The starting design was a 115-residue nanobody that lay across a helix and the N-terminal strand of its target, the tRNA threonylcarbamoyladenosine biosynthesis protein TsaE from the Patescibacteria group. All structures and binding effects described here were computed, and none was measured.

Target sequence: MEFITKSASETKSLGEKIAVDLAISHQPLVIALTGNLGSGKTTFVQGFAKGLGLKARIISPTFILMRKYGENFYHVDLYRLEGNIESEVRNLGIEDIWKDPKNIVVIEWAEKIKKMIPKSAQWIKFENLGKDERKITINH

Starting design: QVQLQESGGGLVQAGGSLRLSCAVSGITFSERNMYWYRQAPGKQRELVAIIDDDGGAIYADSAKGRFTISRDNTKNTVYLQMDNLKPEDTAVYYCNALEDRRQYWGQGTQVTVSS

Backbone model:
Amino acid sequence: MEFITKSASETKSLGEKIAVDLAISHQPLVIALTGNLGSGKTTFVQGFAKGLGLKARIISPTFILMRKYGENFYHVDLYRLEGNIESEVRNLGIEDIWKDPKNIVVIEWAEKIKKMIPKSAQWIKFENLGKDERKITINH
Amino acid sequence: QVQLQESGGGLVQAGGSLRLSCAVSGITFSERNMYWYRQAPGKQRELVAIIDDDGGAIYADSAKGRFTISRDNTKNTVYLQMDNLKPEDTAVYYCNALEDRRQYWGQGTQVTVSS
Repeated sequence: MEFITKSASETKSLGEKIAVDLAISHQPLVIALTGNLGSGKTTFVQGFAKGLGLKARIISPTFILMRKYGENFYHVDLYRLEGNIESEVRNLGIEDIWKDPKNIVVIEWAEKIKKMIPKSAQWIKFENLGKDERKITINH
Repeated sequence: QVQLQESGGGLVQAGGSLRLSCAVSGITFSERNMYWYRQAPGKQRELVAIIDDDGGAIYADSAKGRFTISRDNTKNTVYLQMDNLKPEDTAVYYCNALEDRRQYWGQGTQVTVSS
């Protein structure tokens, strides 16, 4: 399913709705995001976190790789990982985190660890169409 | 209490048009995003369109170019203009709102598109 958004506000609104729908359906705990820099991934995560009821300001964890918000929400950004990516990801302990059904894990640049990602994960692709337009594809 | 009431469904021939309406009460309508979903027989309910509180509109690919979501904050009403209807658009259409992380649904309005 594809959506075209024309502003950051629209991208946030889509993220919020997806979070509420997933929370109600008890659907996958791993949300795998793909797309280039500036394609709307972090903006989507801000809306997603709002849909979960999180009050905290969501800031991309690009330099620290992972941030926890509230009891059970984890925001991961693999942008900076190069070389032995699997070893670095295992050192984060993320596999134990997403195995716990209480946790919700959103991963930016998830294609870097595609083979490690659970098959039940929800994949969302982001494409920059120019200006403020983004194409967001849910279910990969 | 939050209440959503859809109207405007019916039987239409392929290529025709319908305008759905959803009257909303029990929330601060002007501050809320509004949603249209549909459910075809034997299928899962799917998101069709979103309109945010600023009037920004988001469409699923199946609705792109044929459907237009709009709102009238003075009437607490959201609309779905459906043009160039196809038999695959046959479904029950639901209006949806969020309040305090809780979803509210209307009873739905049937749209039937004959070939």

Residues are numbered sequentially along each chain, not by an antibody scheme. On the target helix, Lys17 was surrounded by four binder side chains: Tyr35 lay against it, while Tyr37, Asn96 and Gln103 made hydrogen bonds to it. The binder's CDR2 covered target Ser9, Glu10 and Leu14, and nearby framework residues met the strand from Met1 to Phe3. Each new design was made from, and compared with, the best one so far, called the template.

Replacing binder Tyr35 with Arg in CDR1 was predicted to weaken binding greatly. The tyrosine had rested against target Lys17, whereas the arginine design had no reliable placement on the target. An aromatic ring suits the hydrocarbon stem of a lysine, and arginine probably gave up that fit while bringing two positive charges together.

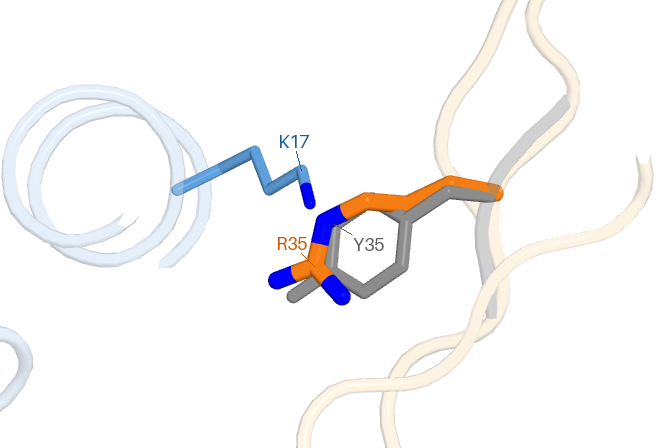
Tyr35 to Arg beside target Lys17, overlaid on the template's pose, with the old side chain gray, the new one orange and target residues blue. These views use one predicted model apiece and draw its polar contacts as dashes; the description keeps to bonds found in a majority of the models.

When Gln103 to Ile was introduced into the binder's CDR3, predicted binding fell sharply. The glutamine had hydrogen-bonded to target Lys17 and Asp21 and leaned on Val20 and Ile24. No trustworthy pose emerged for the replacement. Isoleucine might suit the two hydrophobic neighbours, but its side chain cannot hydrogen-bond to the charged pair.

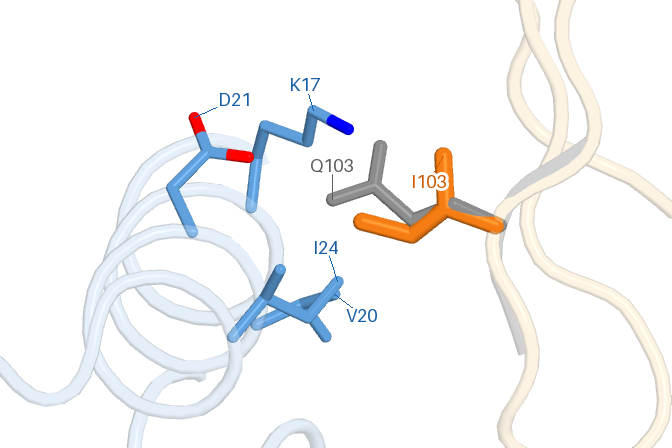
Gln103 to Ile, overlaid on the template's pose, with target Lys17, Val20, Asp21 and Ile24.

With Asn96 to Leu, also in CDR3, the modelled complex seemed far more loosely bound, and its arrangement became uncertain. Asparagine had supplied one of the hydrogen bonds to target Lys17. Leucine is similar in size but nonpolar, so it probably left the lysine's charged tip short of a partner.

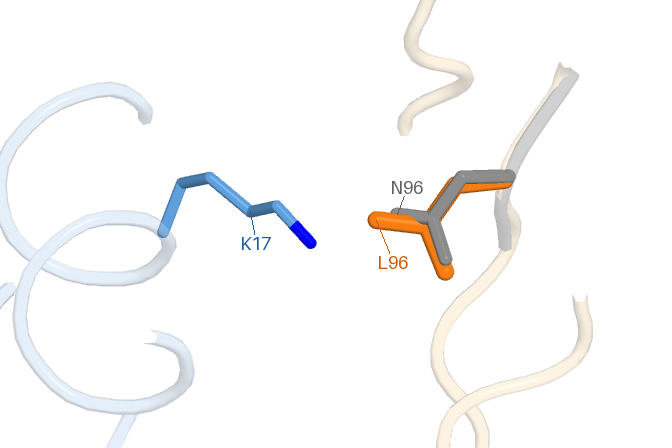
Asn96 to Leu beside target Lys17, overlaid on the template's pose.

The CDR2 pair Ile50 to Val and Ala57 to Leu was predicted to weaken binding. Binder Ile50 had made a hydrophobic contact with target Leu14, and the backbone of Ala57 had hydrogen-bonded to target Glu10. The design could not be placed reliably, and either the shorter valine or the bulkier leucine could have been responsible.

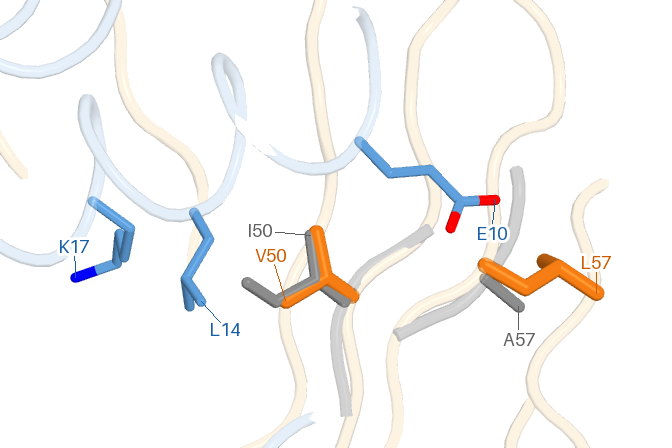
Ile50 to Val and Ala57 to Leu, with target Glu10, Leu14 and Lys17.

When Arg101 to His was introduced into CDR3, predicted binding improved. Histidine lay against Gly53 in a target loop, just as arginine had, so the local contacts did not explain the gain. Elsewhere, binder Tyr37 came to rest against target Asp21, and binder Asp61 gained a hydrogen bond to the backbone of target Glu2, suggesting that the interface had settled a little. This design became the template.

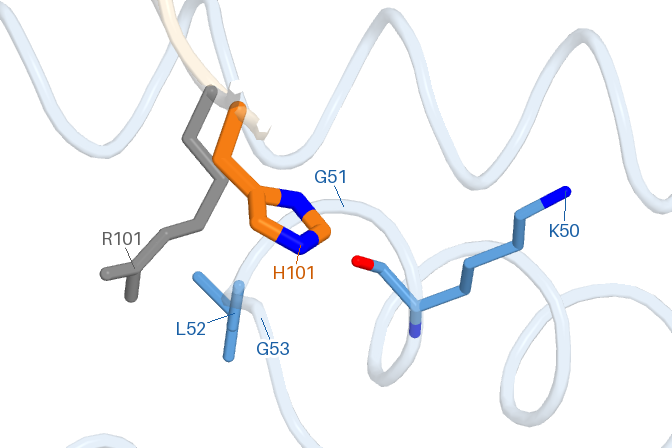
Arg101 to His beside target Lys50, Gly51, Leu52 and Gly53.

With Leu98 to Phe in CDR3, the modelled complex seemed much looser. In the template, leucine had sat against Glu16 and Val20 on the target helix. The phenylalanine design lacked a dependable pose, perhaps because a larger, flat ring fitted this surface less well than a branched chain.

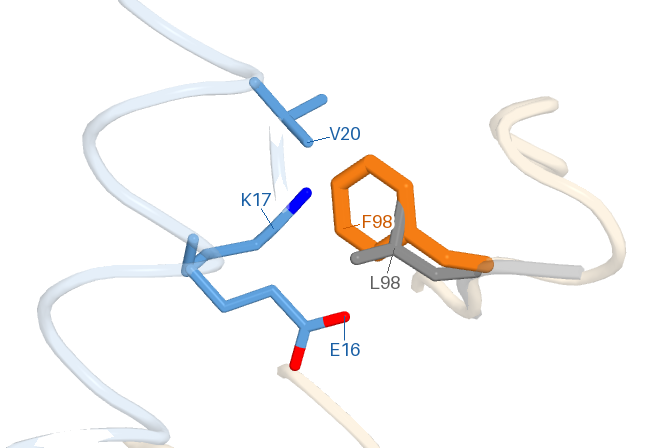
Leu98 to Phe, overlaid on the template's pose, with target Glu16, Lys17 and Val20.

Combining Tyr59 to Trp with Asn96 to Arg was predicted to weaken binding severely. Binder Tyr59 had only grazed target Glu2, Phe3 and Ile4, while Asn96 had hydrogen-bonded to target Lys17. The new contacts could not be established. A long, positive side chain beside that lysine was a plausible cause, though the tryptophan may have contributed.

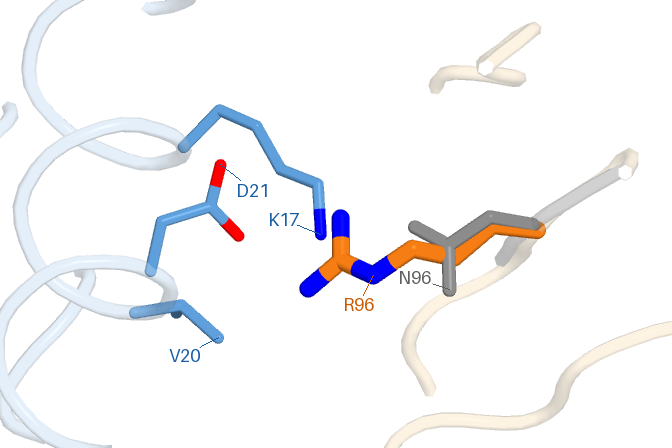
Asn96 to Arg, overlaid on the template's pose, with target Lys17, Val20 and Asp21.

When Ile50 to Val was introduced alone, predicted binding dropped steeply, and the binder had no clear position on the target. Valine is just one carbon smaller than isoleucine, which suggested that the contact with target Leu14 depended on a close fit. On this template, the shortening was harmful without any replacement at binder position 57.

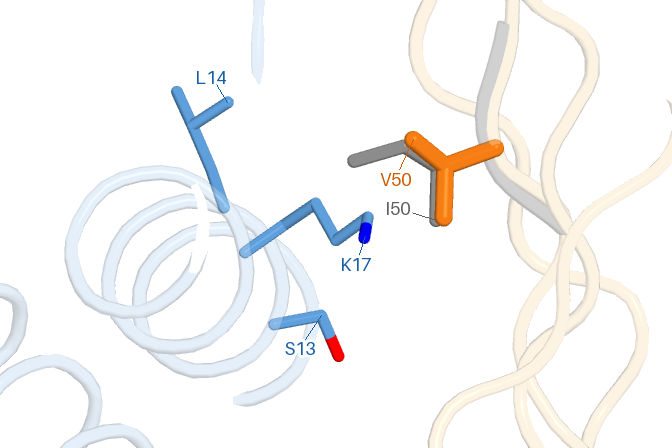
Ile50 to Val, overlaid on the template's pose, with target Ser13, Leu14 and Lys17.

With Tyr35 to Trp and Ile50 to Leu, the modelled complex seemed far less tightly bound. The original side chains had rested on target Lys17 and Leu14 respectively, and their replacements gave no reliable pose. One position stayed aromatic and the other aliphatic, so shape apparently mattered beyond chemical class at one or both.

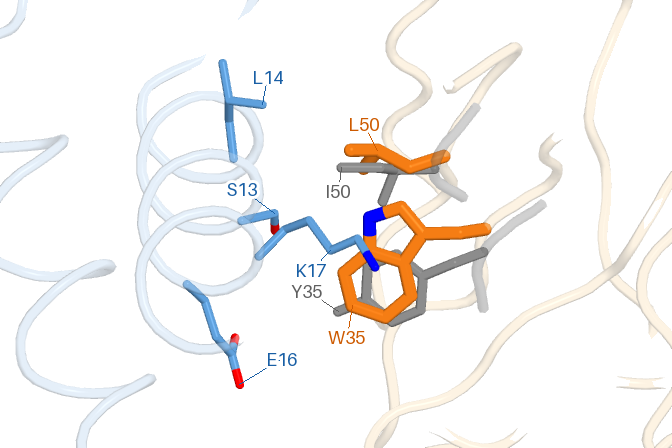
Ile50 to Leu and Tyr35 to Trp, with target Ser13, Leu14, Glu16 and Lys17.

Tyr35 to Phe together with Gly56 to Trp greatly weakened computed binding and left the placement in doubt. Phenylalanine kept the ring that had met target Lys17 but lacked the hydroxyl. Tryptophan added considerable bulk in CDR2, where glycine had only brushed target Glu10. Their effects could not be separated.

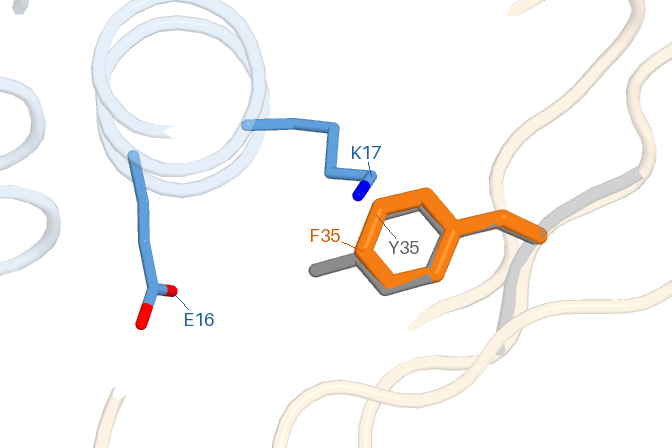
Tyr35 to Phe, overlaid on the template's pose, with target Glu16 and Lys17.

When Asp52 to Leu and Gln103 to Asn were introduced, predicted binding improved greatly. In the template, binder Asp52 had made only glancing contact with target Ser9, Glu10 and Ser13. Leucine nestled against all three and removed a negative charge near the glutamate. Binder Gln103 had hydrogen-bonded to target Lys17 and touched Val20, whereas the shorter asparagine bonded to both Lys17 and Asp21 and touched Ile24. Either replacement could have driven the gain, and both joined His101 in the new template.

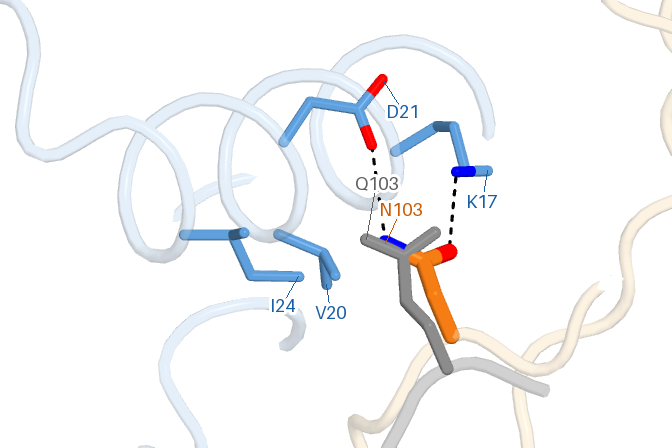
Gln103 to Asn, with target Lys17, Val20, Asp21 and Ile24.

With Thr28 to Ile in CDR1 and Glu99 to Leu in CDR3, the modelled complex seemed about as tightly bound as before. Neither position held a lasting contact with the target in either design. The hydrogen bond from binder Asn103 to target Asp21 disappeared, hinting that this bond alone was not decisive. The template stayed as it was.

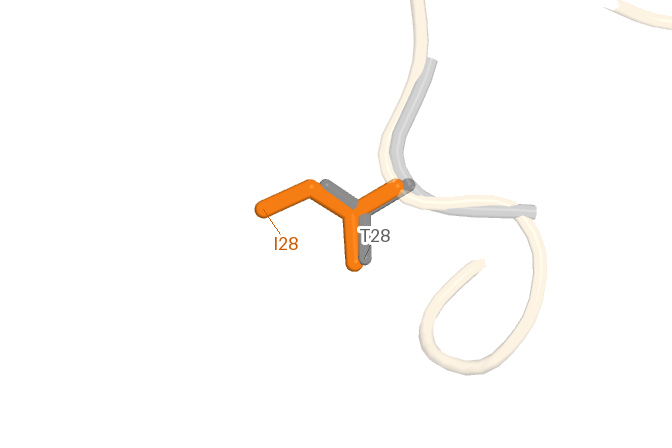
Thr28 to Ile, with no target residue close enough to be drawn.

The set Glu31 to Thr, Arg32 to Lys, Gly56 to Ser and Glu99 to Lys was predicted to improve binding. Binder positions 31, 32 and 99 had no consistent target contact before or after. Serine, however, turned glycine's faint touch on target Glu10 into a hydrogen bond, as a hydroxyl readily does with a carboxylate. The backbone of neighbouring Ala57 also gained a bond to target Lys6. Ser56 was thus a plausible contributor, although it was never tested alone. All four replacements entered the template.

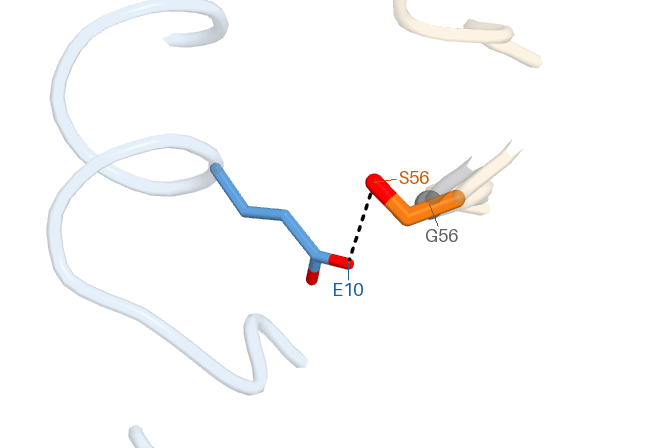
Gly56 to Ser beside target Glu10.

When Tyr35 to Ser and Asn96 to Phe were introduced, predicted binding became much weaker, with no convincing pose. The pair removed both the ring that had flanked target Lys17 and an amide that had hydrogen-bonded to it. Offering polar and aromatic groups from the opposite positions apparently did not compensate.

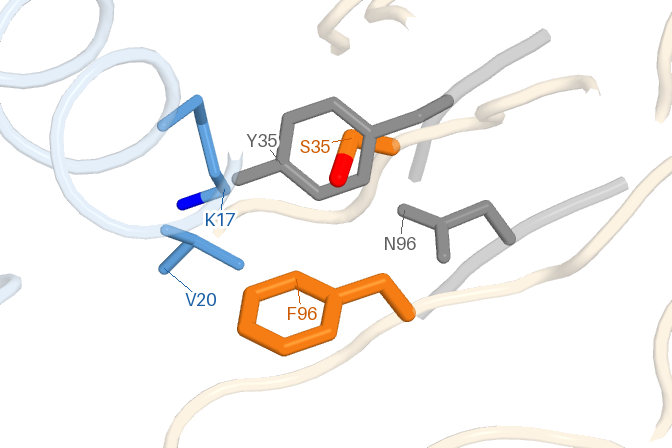
Asn96 to Phe and Tyr35 to Ser, with target Lys17 and Val20.

With Asn33 to Lys, Ile58 to Val, Tyr59 to Trp and Arg102 to Gly, the modelled complex seemed much more loosely bound. Binder Lys33 kept the hydrogen bond to target Ser13 and added a salt bridge to Glu16, but approached the like charge of target Lys50. Binder positions 58 and 59 kept their partners, while Gly102 lost a slight contact with target Val20. Elsewhere, the Ala57 bond to target Lys6, an Asp61 bond to target Glu2 and the Leu98 contact with target Lys17 disappeared. These scattered costs may have outweighed the salt bridge.

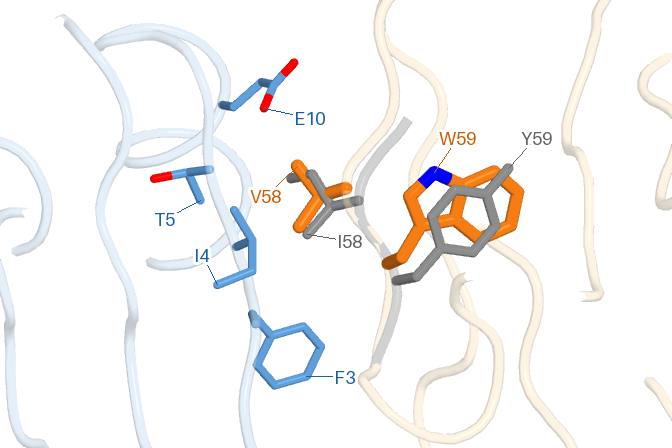
Ile58 to Val and Tyr59 to Trp, with target Phe3, Ile4, Thr5 and Glu10.

Together, Leu52 to Trp, Ser56 to Gly, Tyr59 to Phe and Leu98 to Arg were predicted to weaken binding greatly. No dependable pose remained to show why. Glycine removed the hydroxyl that had bonded to target Glu10, tryptophan may have crowded the start of the helix, and arginine put positive charge where leucine had touched target Lys17. Binder Tyr59 had only skimmed the strand.

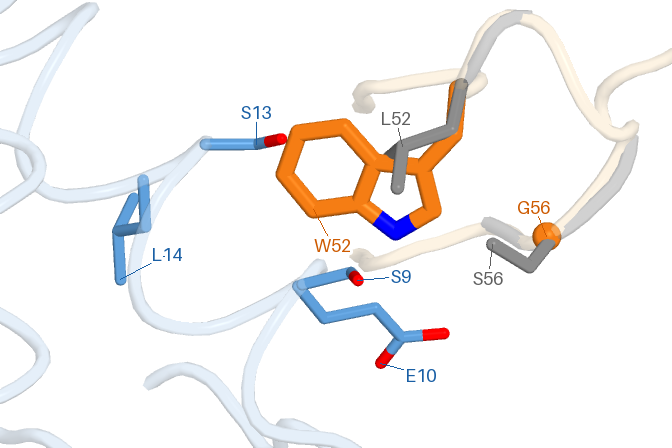
Leu52 to Trp and Ser56 to Gly, overlaid on the template's pose, with target Ser9, Glu10, Ser13 and Leu14.

When Leu98 to Phe and Asn103 to Ser were introduced, predicted binding declined sharply. Leucine had spanned target Glu16, Lys17 and Val20, but phenylalanine met only Val20. Serine, probably too short, lost asparagine's hydrogen bonds to target Lys17 and Asp21. Binder Tyr37 also lost its bond to that lysine, and His101 its bond to the backbone of target Lys50, so the disturbance seemed to spread beyond the replaced residues.

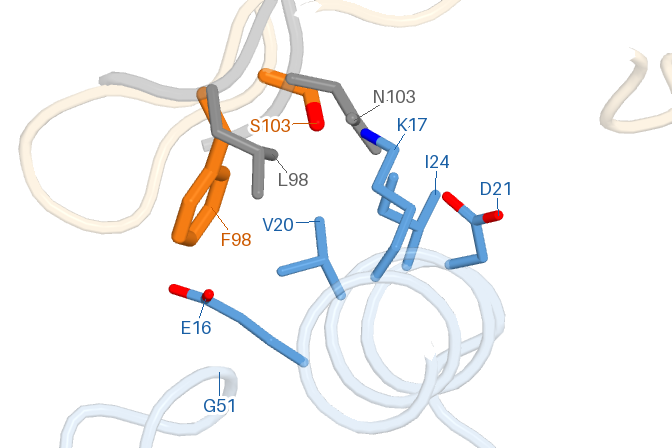
Leu98 to Phe and Asn103 to Ser, with target Glu16, Lys17, Val20, Asp21, Ile24 and Gly51.

With Met34 to Leu in CDR1 and Gly55 to Asp in CDR2, the modelled complex seemed about as tight as the template. Although both positions adjoined interface residues, neither engaged the target steadily before or after, which probably explained the indifference. Neither replacement was kept.

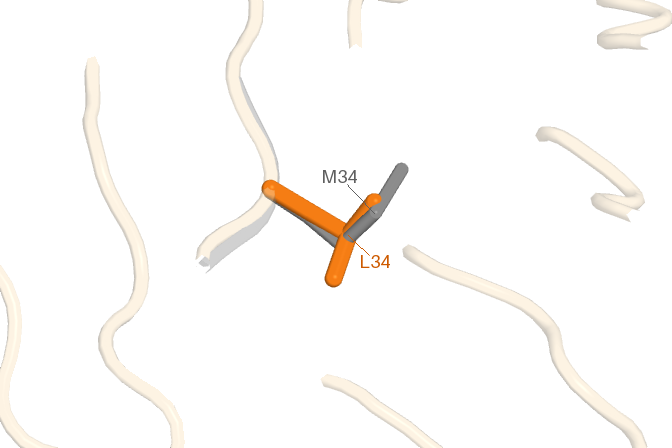
Met34 to Leu, with no target residue near enough to be drawn.

The best design overall carried Glu31 to Thr, Arg32 to Lys, Asp52 to Leu, Gly56 to Ser, Glu99 to Lys, Arg101 to His and Gln103 to Asn. It was predicted to bind far better than the starting design, and its interface was modelled with confidence.

Final design: QVQLQESGGGLVQAGGSLRLSCAVSGITFSTKNMYWYRQAPGKQRELVAIILDDGSAIYADSAKGRFTISRDNTKNTVYLQMDNLKPEDTAVYYCNALKDHRNYWGQGTQVTVSS

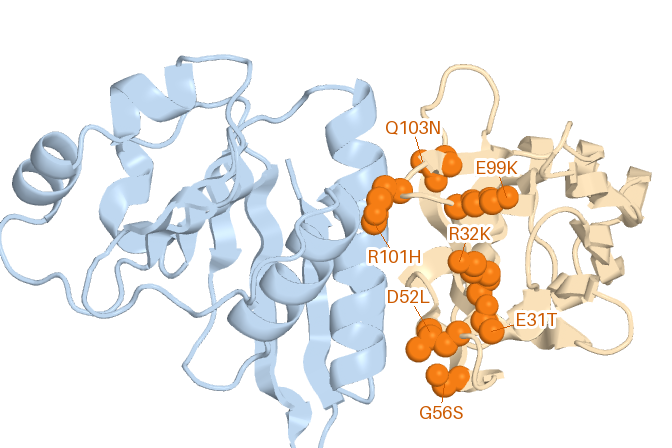
The whole final complex, with the target pale blue, the binder pale orange and side chains that differ from the start shown as orange spheres.

Taken together, the predictions favored a binder that enclosed target Lys17, with Tyr35 and Leu98 alongside it and hydrogen bonds from Tyr37, Asn96 and Asn103. In CDR2, they favored isoleucine at position 50 against target Leu14 and, within combined replacements, leucine at 52 against the helix and a small hydroxyl side chain at 56 beside target Glu10. Histidine was preferred to arginine at binder position 101, near target Gly53. The final design also retained Asn33 against target Ser13, and Glu46, Leu47, Ile58, Ala60 and Asp61 along the target strand, though their individual needs were not established. The predictions disfavored positive charge near target Lys17, hydrophobic replacements for the amides at 96 and 103, a ring at 98 and a shorter side chain at 50, and every design that replaced Tyr35 was expected to bind much more weakly.